Scientist: How does a small helical binder hold a surface where greasy leucine, valine and proline side chains lie among acidic ones? Covering the former sheds water favourably, but burying the latter can be costly. The target is a bacterial EthD domain-containing protein.

Target sequence: MIVVLGFYKRHPDLSWEEFSDHWRNVHGALLRDTPEPRKAIRRYVQHHLRPNPGFPGESLPFDGFSESWYDSVESRQELWALPLWRDLVIPDEQTFLDTAATRVSVLDSQYTVIGDPITIGGEVVSFF

Starting minibinder, 64 residues: QEDKFYNFMVKLLKDSADEKYDGHEDELLEYALEENADELTPSQIELARRLFNSKVKLQKRKRR

Co-folded model of the target and the binder:
């Protein structure tokens, strides 16, 4: 199991609301409703960041980040090598993201310190 | 079996970039959906519209 974080800036021609709606309702639907990503991605969470959060300090220089769980690095690579990823997923990203601004991190480990543990298919998953 | 939605969308997005449909993108979309609607779910039809409209909007920005 691996967990990948993707950090995104919206396309400069979109409002934050247009970015958030497209990401949730178009890009999210593409991944959920297409068999190959639906099977390969064990968990997918979109974090839509508030443009003006009202808290002290500087915000992250992103409009959102994703959390994506895969069985392995190889499983993720196999998904990304599919023609549907090249021909549907990547072109859709270009309509709502500033793709040059995208940053990616892979989690080393994850600990639930407070709250309920993460489950996939009703089973508790630990990532170390 | 053959992925009907994938093949439909790839052709539609390729046709959207063809200059013969420039200024006729709405007609292209509706024709393509009419020809294929019985092979697509309602959710797939809505997704196709949104993917197509986003792609066309991007293409029009590049032409300005």
């Amino acid at each position: 199991m691996i967990v990948v974080l993707g950090f995104y800036k919206r396309h400069p021609d979109l409002s934050w609301e247009e970015f958030s709606d497209h990401w949730r309702n178009v890009h999210g639907a593409l991944l959920r409703d297409t068999p190959e990503p639906r099977k390969a991605i064990r968990r997918y969470v979109q974090h839509h960041l508030r443009p003006n959060p009202g808290f002290p300090g500087e915000s992250l220089p992103f409009d959102g980040f994703s959390e994506s769980w895969y069985d392995s690095v190889e499983s993720r690579q196999e998904l990304w090598a599919l023609p549907l990823w090249r021909d549907l997923v990547i072109p859709d990203e270009q309509t709502f993201l500033d793709t040059a601004a995208t940053r990616v991190s892979v989690l080393d480990s994850q600990y639930t310190v407070i709250g309920d543990p993460i489950t996939i298919g009703g089973e508790v998953v630990s990532f170390f | 079996q053959e992925d009907k939605f994938y093949n439909f969308m790839v052709k539609l997005l390729k046709d959207s970039a063809d200059e013969k449909y420039d200024g006729h993108e709405d007609e292209l979309l509706e024709y393509a959906l009419e020809e294929n609607a019985d092979e697509l779910t309602p959710s797939q039809i809505e997704l196709a519209r949104r993917l197509f409209n986003s792609k066309v909007k991007l293409q029009k920005r590049k032409r300005r």

Colleague: The binder meets it with its first and third helices. All the structures and outcomes here are predictions, with no measurements behind them.

Scientist: I only have budget for improvements. Does mutating the binder's aspartate 3 to serine qualify? It sits in helix 1, near the target's like-charged Glu36.

Colleague: It doesn't; predicted binding is flat. Ser3 makes no steady contact, so the repulsion was probably minor. The starting design remains our template, the best so far.

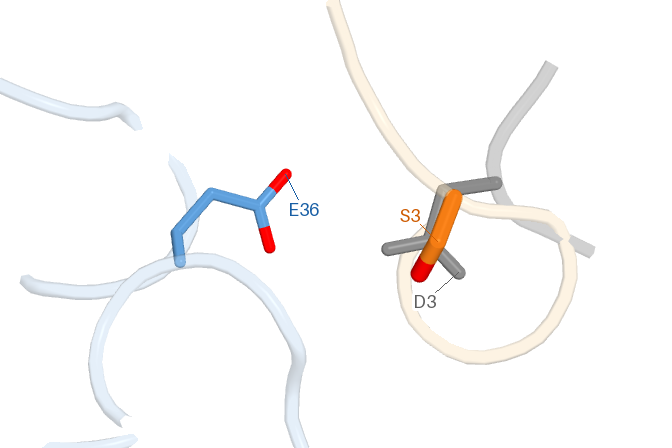
Aspartate 3 to serine near target Glu36, with the old side chain gray, the new one orange and target residues blue. Here and below, any dashes link polar atoms that lie close in one sampled model; the text follows the consensus of the predictions, so the two can differ.

Scientist: In helix 3, Leu58 rests against target Gln94 and Thr95. Is leucine 58 to alanine expected to increase affinity?

Colleague: No change is expected. Ala58 keeps only Thr95, which binder Ser54 stops touching. Bulk at 58 seems dispensable.

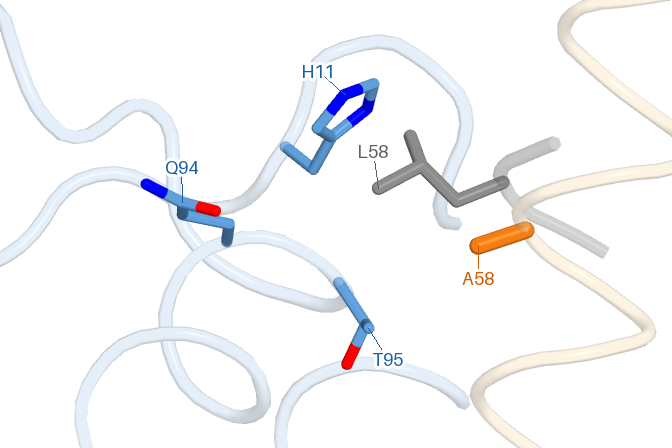
Leucine 58 to alanine, with target His11, Gln94 and Thr95.

Scientist: Ser54 hydrogen-bonds to target His22 and touches Thr95. Could serine 54 to threonine boost binding?

Colleague: It likely reduces it. No reliable bound arrangement emerges; perhaps the extra methyl crowds a tight spot.

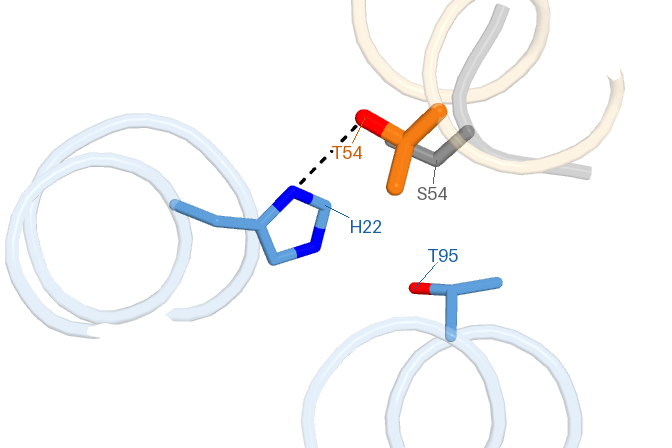
Serine 54 to threonine, with target His22 and Thr95.

Scientist: If I drop serine 54 to aspartate, at that same spot, would I miss a better binder?

Colleague: No, predicted binding falls sharply. The placement is again uncertain, but a larger, charged group may be hard to bury there.

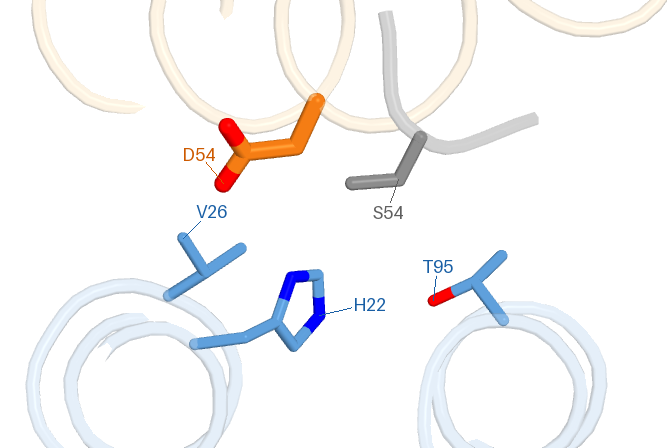
Serine 54 to aspartate, with target His22, Val26 and Thr95.

Scientist: Is leucine 51 to methionine favourable? Leu51, in helix 3, lies against target Val26, Leu30 and Asp92.

Colleague: Yes, strongly favourable in the predictions, and this candidate becomes the template. Met51 touches only Leu30, so added contact doesn't explain it. Its flexible, unbranched chain may let the helix settle more comfortably.

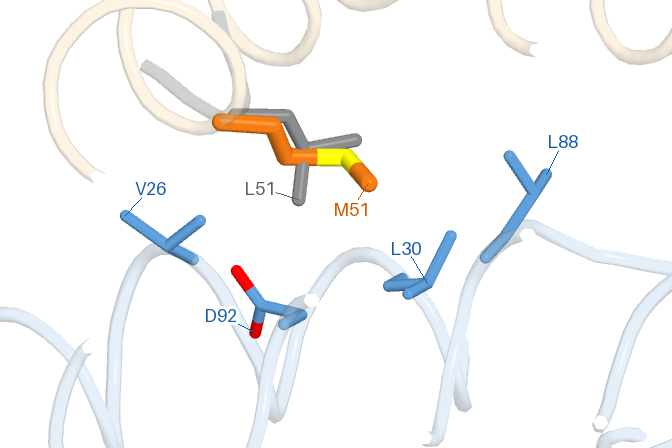
Leucine 51 to methionine, with target Val26, Leu30, Leu88 and Asp92.

Scientist: Do glutamate 2 to phenylalanine, arginine 50 to histidine, lysine 57 to asparagine and leucine 58 to tyrosine together earn a place in my budget? On the target, Glu2 touches Pro35, Arg50 pairs with Asp21 and touches Val26, Lys57 pairs with Glu18, and Leu58 meets Gln94 and Thr95.

Colleague: They don't; computed binding is level. Both salt bridges go, while Phe2 adds target Thr34, Tyr58 adds His11, and binder Arg61 hydrogen-bonds to Thr95's backbone. Gains and losses may cancel, or all may be minor.

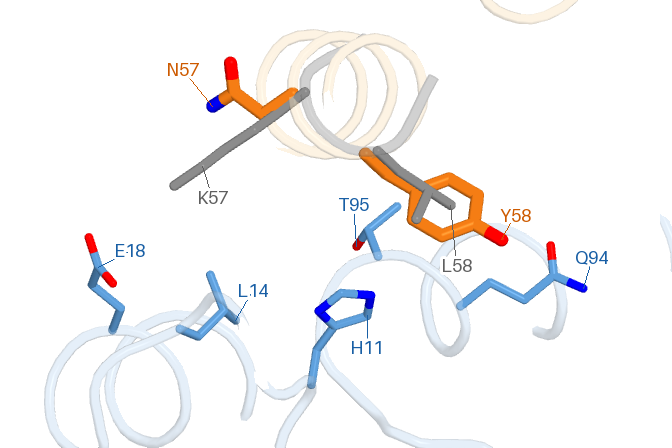
Leucine 58 to tyrosine and lysine 57 to asparagine, with target His11, Glu18, Gln94 and Thr95.

Scientist: Should glutamate 2 to tryptophan, beside target Pro35, raise affinity?

Colleague: It's expected to stay about the same. Trp2 covers Thr34 and Pro35, but binder Tyr6 loses target Pro83 and Val10 loses Asp87, possibly an even trade.

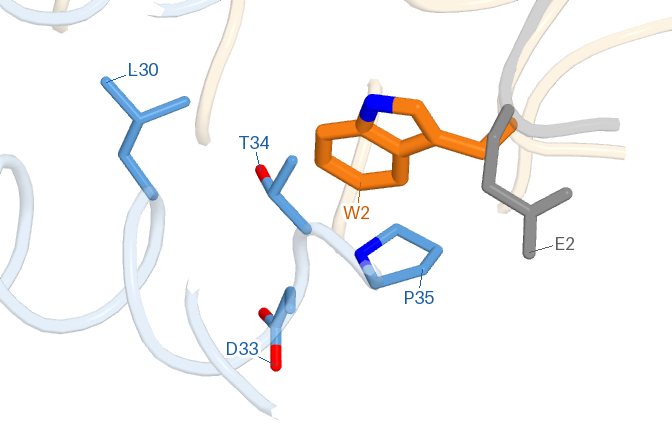
Glutamate 2 to tryptophan, with target Thr34 and Pro35.

Scientist: Met51 sits against target Leu30. Could methionine 51 to tryptophan strengthen binding?

Colleague: It likely weakens it greatly, and the complex can't be modelled with confidence. The rigid double ring is probably too big, so Met51 stays.

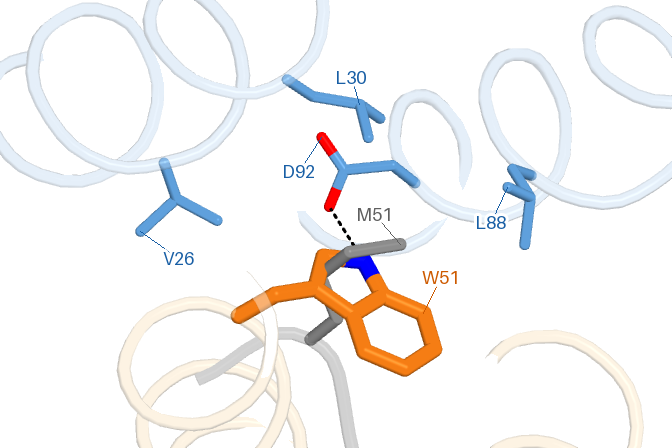
Methionine 51 to tryptophan, with target Val26, Leu30, Leu88 and Asp92.

Scientist: Phe8, in helix 1, has no steady target contact. Would skipping phenylalanine 8 to leucine cost me a better binder?

Colleague: No, it's predicted to bind similarly. Leu8 also stays off the target, and a new contact between binder Lys55 and target Thr95 brings no evident benefit.

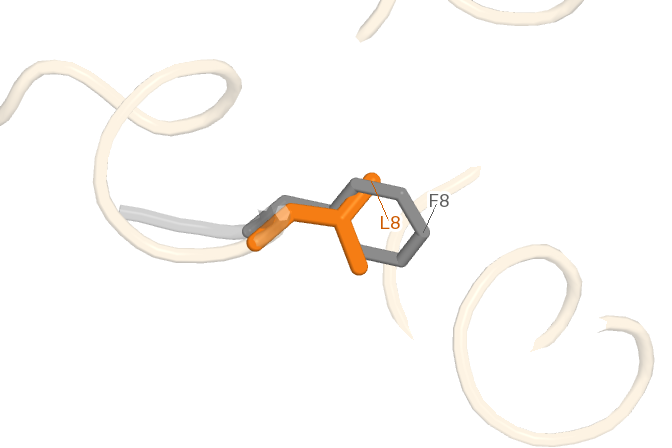
Phenylalanine 8 to leucine, with no target residue close enough to draw.

Scientist: Leu13, in helix 1, only grazes target Asp87 and Leu88. Is leucine 13 to tyrosine a favourable change?

Colleague: Yes, it's predicted to bind better, giving a new template. Tyr13 settles against Leu88, although binder Val10 loses target Asp87 and Lys57 loses its Glu18 salt bridge. The longer ring plausibly covers greasy surface that leucine scarcely reached.

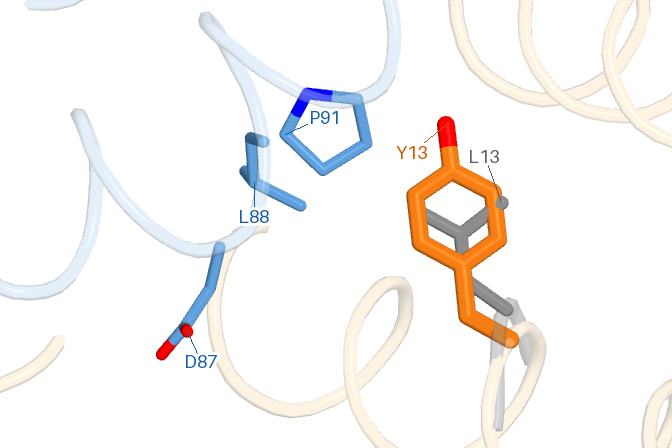
Leucine 13 to tyrosine, with target Asp87, Leu88 and Pro91.

Scientist: Phe5, on the same helix, also leans on target Leu88. Is phenylalanine 5 to leucine worth funding?

Colleague: It isn't; predicted binding goes down. Leu5 loses Leu88 and merely brushes Leu30, suggesting that the ring's reach matters.

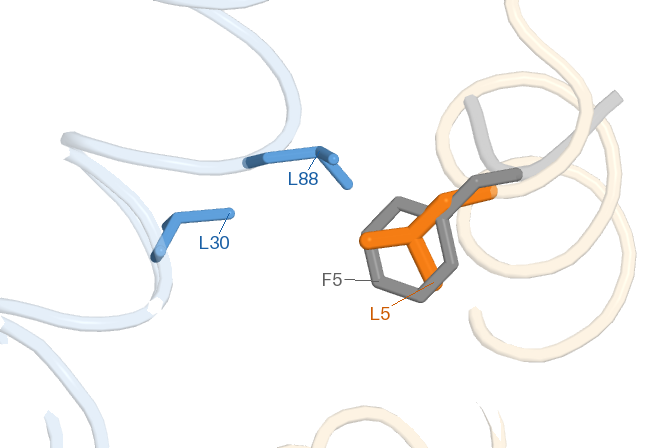
Phenylalanine 5 to leucine, with target Leu30 and Leu88.

Scientist: Is alanine 32 to serine expected to increase affinity? Ala32 is in helix 2, without a stable target contact.

Colleague: No change is expected. Ser32 has none either, so its hydroxyl presumably adds nothing to the interface.

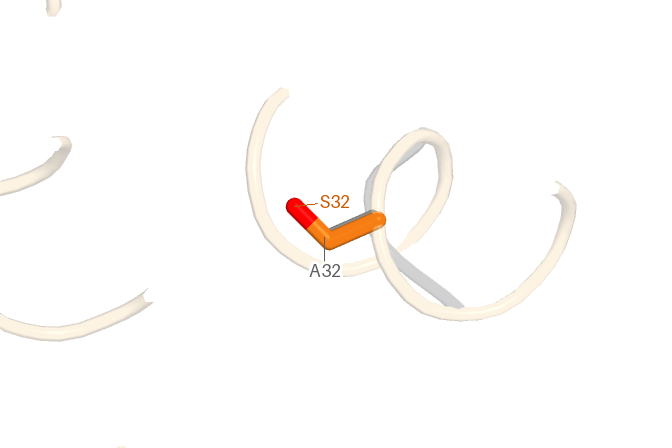
Alanine 32 to serine, with no target residue close enough to draw.

Scientist: Could tyrosine 6 to lysine, tyrosine 13 to phenylalanine, arginine 50 to threonine and serine 54 to alanine jointly boost binding? Tyr6 lies against target Pro83, Leu84, Asp87 and Leu88, hydrogen-bonding to Asp87. Tyr13 touches Leu88, Arg50 holds Asp21 and Val26, and Ser54 holds His22 and Thr95.

Colleague: They likely reduce it severely. Lys6 abandons that patch for a salt bridge with target Glu36. Phe13 touches Leu88 and Pro91, Thr50 keeps only Val26, and Ala54 only Thr95. I suspect the loss of Tyr6 most, but no mutation is isolated here.

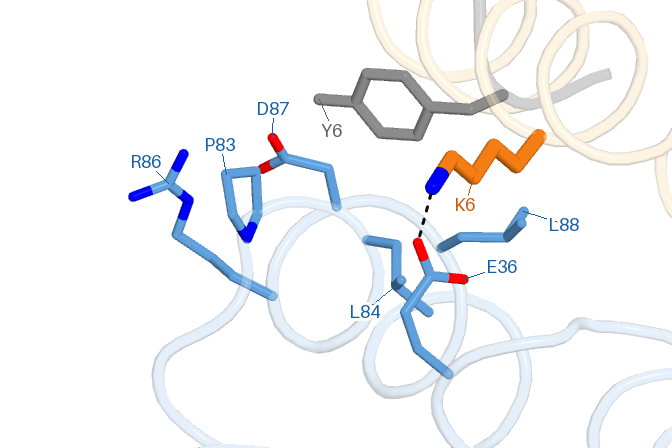
Tyrosine 6 to lysine, with target Glu36, Pro83, Leu84, Asp87 and Leu88.

Scientist: Would I miss anything by dropping the combination of glutamate 2 to histidine, arginine 50 to lysine, serine 54 to alanine and lysine 55 to phenylalanine? Glu2 now has no steady partner, Arg50 and Ser54 start with those same contacts, and Lys55 skims target Thr95.

Colleague: Yes, keep it; predicted binding improves, and all four enter the template. Phe55 rests on target Pro91, Lys50 keeps Val26, Ala54 keeps Thr95, and His2 stays free. The Asp21 salt bridge and His22 hydrogen bond vanish, so neither appears essential. A ring against proline could help, though the credit can't be divided.

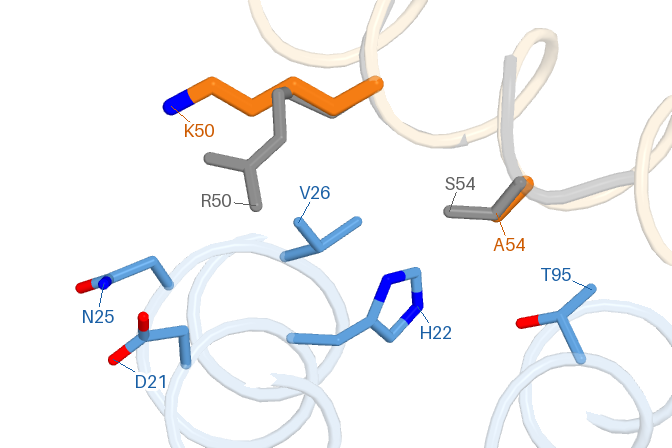
Arginine 50 to lysine and serine 54 to alanine, with target Asp21, His22, Val26 and Thr95.

Scientist: Are valine 10 to leucine, methionine 51 to phenylalanine, alanine 54 to asparagine and leucine 58 to methionine favourable together? Val10 grazes target Asp87 and Leu88, Met51 touches Leu30, Ala54 touches Thr95, and Leu58 meets Gln94 and Thr95.

Colleague: No, they're predicted to be very unfavourable, leaving no trustworthy binding arrangement. Crowding at 51 or 54 would fit the earlier candidates, but the cause remains unassigned.

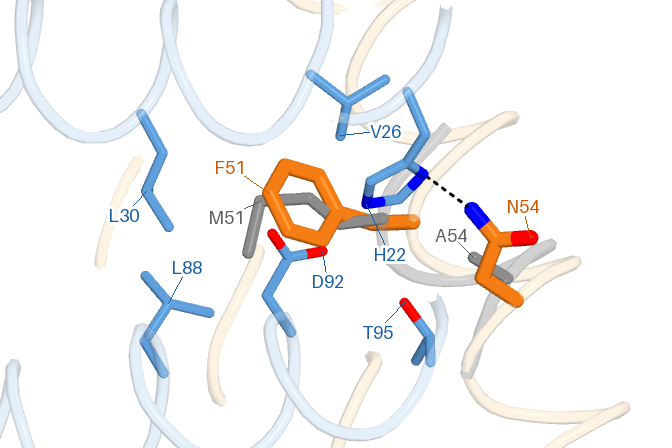
Methionine 51 to phenylalanine and alanine 54 to asparagine, with target His22, Val26, Leu30 and Thr95.

Scientist: Does glutamate 46 to aspartate merit my budget? Glu46 is in helix 3, without a lasting target contact.

Colleague: It doesn't; modelled binding is flat. Asp46 keeps the charge and likewise finds no partner.

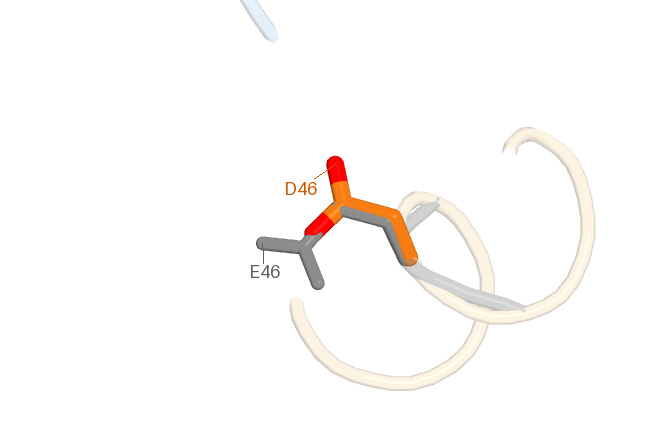
Glutamate 46 to aspartate, with no target residue close enough to draw.

Scientist: His24 sits in a binder loop, off the interface. Should histidine 24 to lysine increase affinity?

Colleague: No shift is expected. Lys24 is probably too distant to pair with the target's acidic residues.

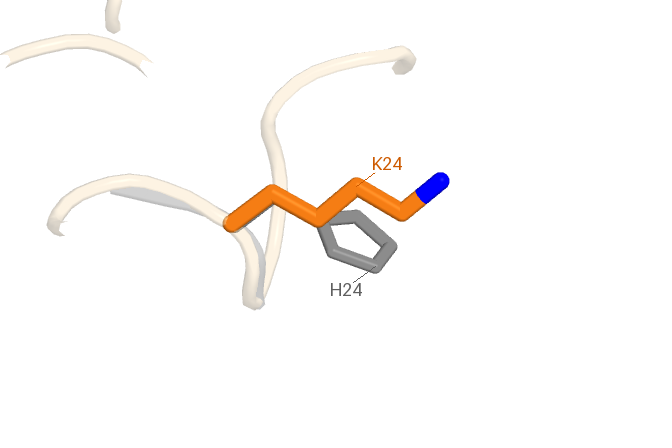
Histidine 24 to lysine, with no target residue close enough to draw.

Scientist: Could isoleucine 45 to lysine boost binding? Ile45, in helix 3, doesn't steadily touch the target.

Colleague: Binding likely stays level. Lys45 doesn't engage it either, which may be why such different chemistry is tolerated.

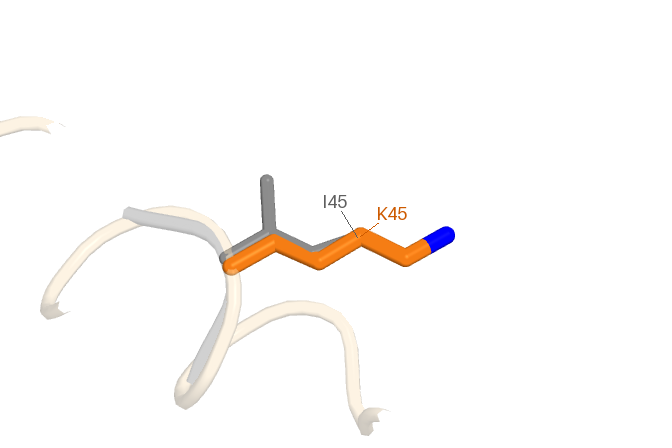
Isoleucine 45 to lysine, with no target residue close enough to draw.

Scientist: Which design comes out best overall?

Colleague: The template carrying His2, Tyr13, Lys50, Met51, Ala54 and Phe55. Its interface is confidently modelled, and it's predicted to bind far better than the start.

Final sequence: QHDKFYNFMVKLYKDSADEKYDGHEDELLEYALEENADELTPSQIELARKMFNAFVKLQKRKRR

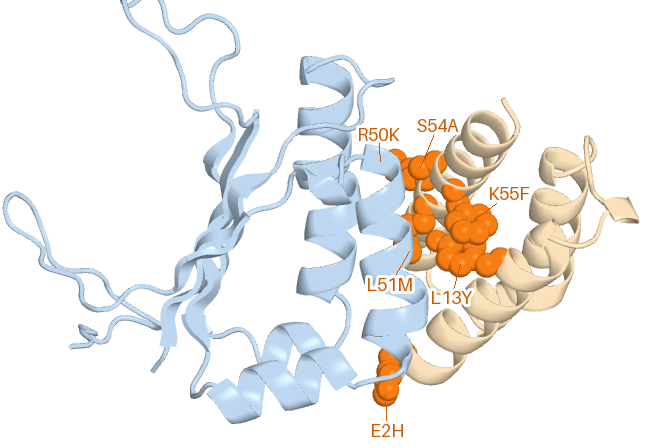
The final complex, with the target pale blue, the binder pale orange and the mutated side chains as orange spheres.

Scientist: What does this target want from a binder?

Colleague: The predictions favour well-fitted hydrophobic cover. On helix 1, aromatic Phe5, Tyr6 and Tyr13 join Met9 around target Leu88, with Tyr6 also hydrogen-bonding to Asp87. On helix 3, they favour flexible methionine at 51 against target Leu30, and a small residue, alanine or serine, at 54 by Thr95. Binder Leu47 covers target Val26, Ala29 and Leu30, Phe55 meets Pro91, and Arg61 pairs with Asp13, though none of those three was varied alone.

The salt bridges from binder positions 50 and 57 look expendable, and mutations off the interface offer little. The predictions argue against shrinking Phe5, putting tryptophan at 51, or putting threonine or aspartate at 54, and, less certainly, against trading Tyr6's ring for a charge.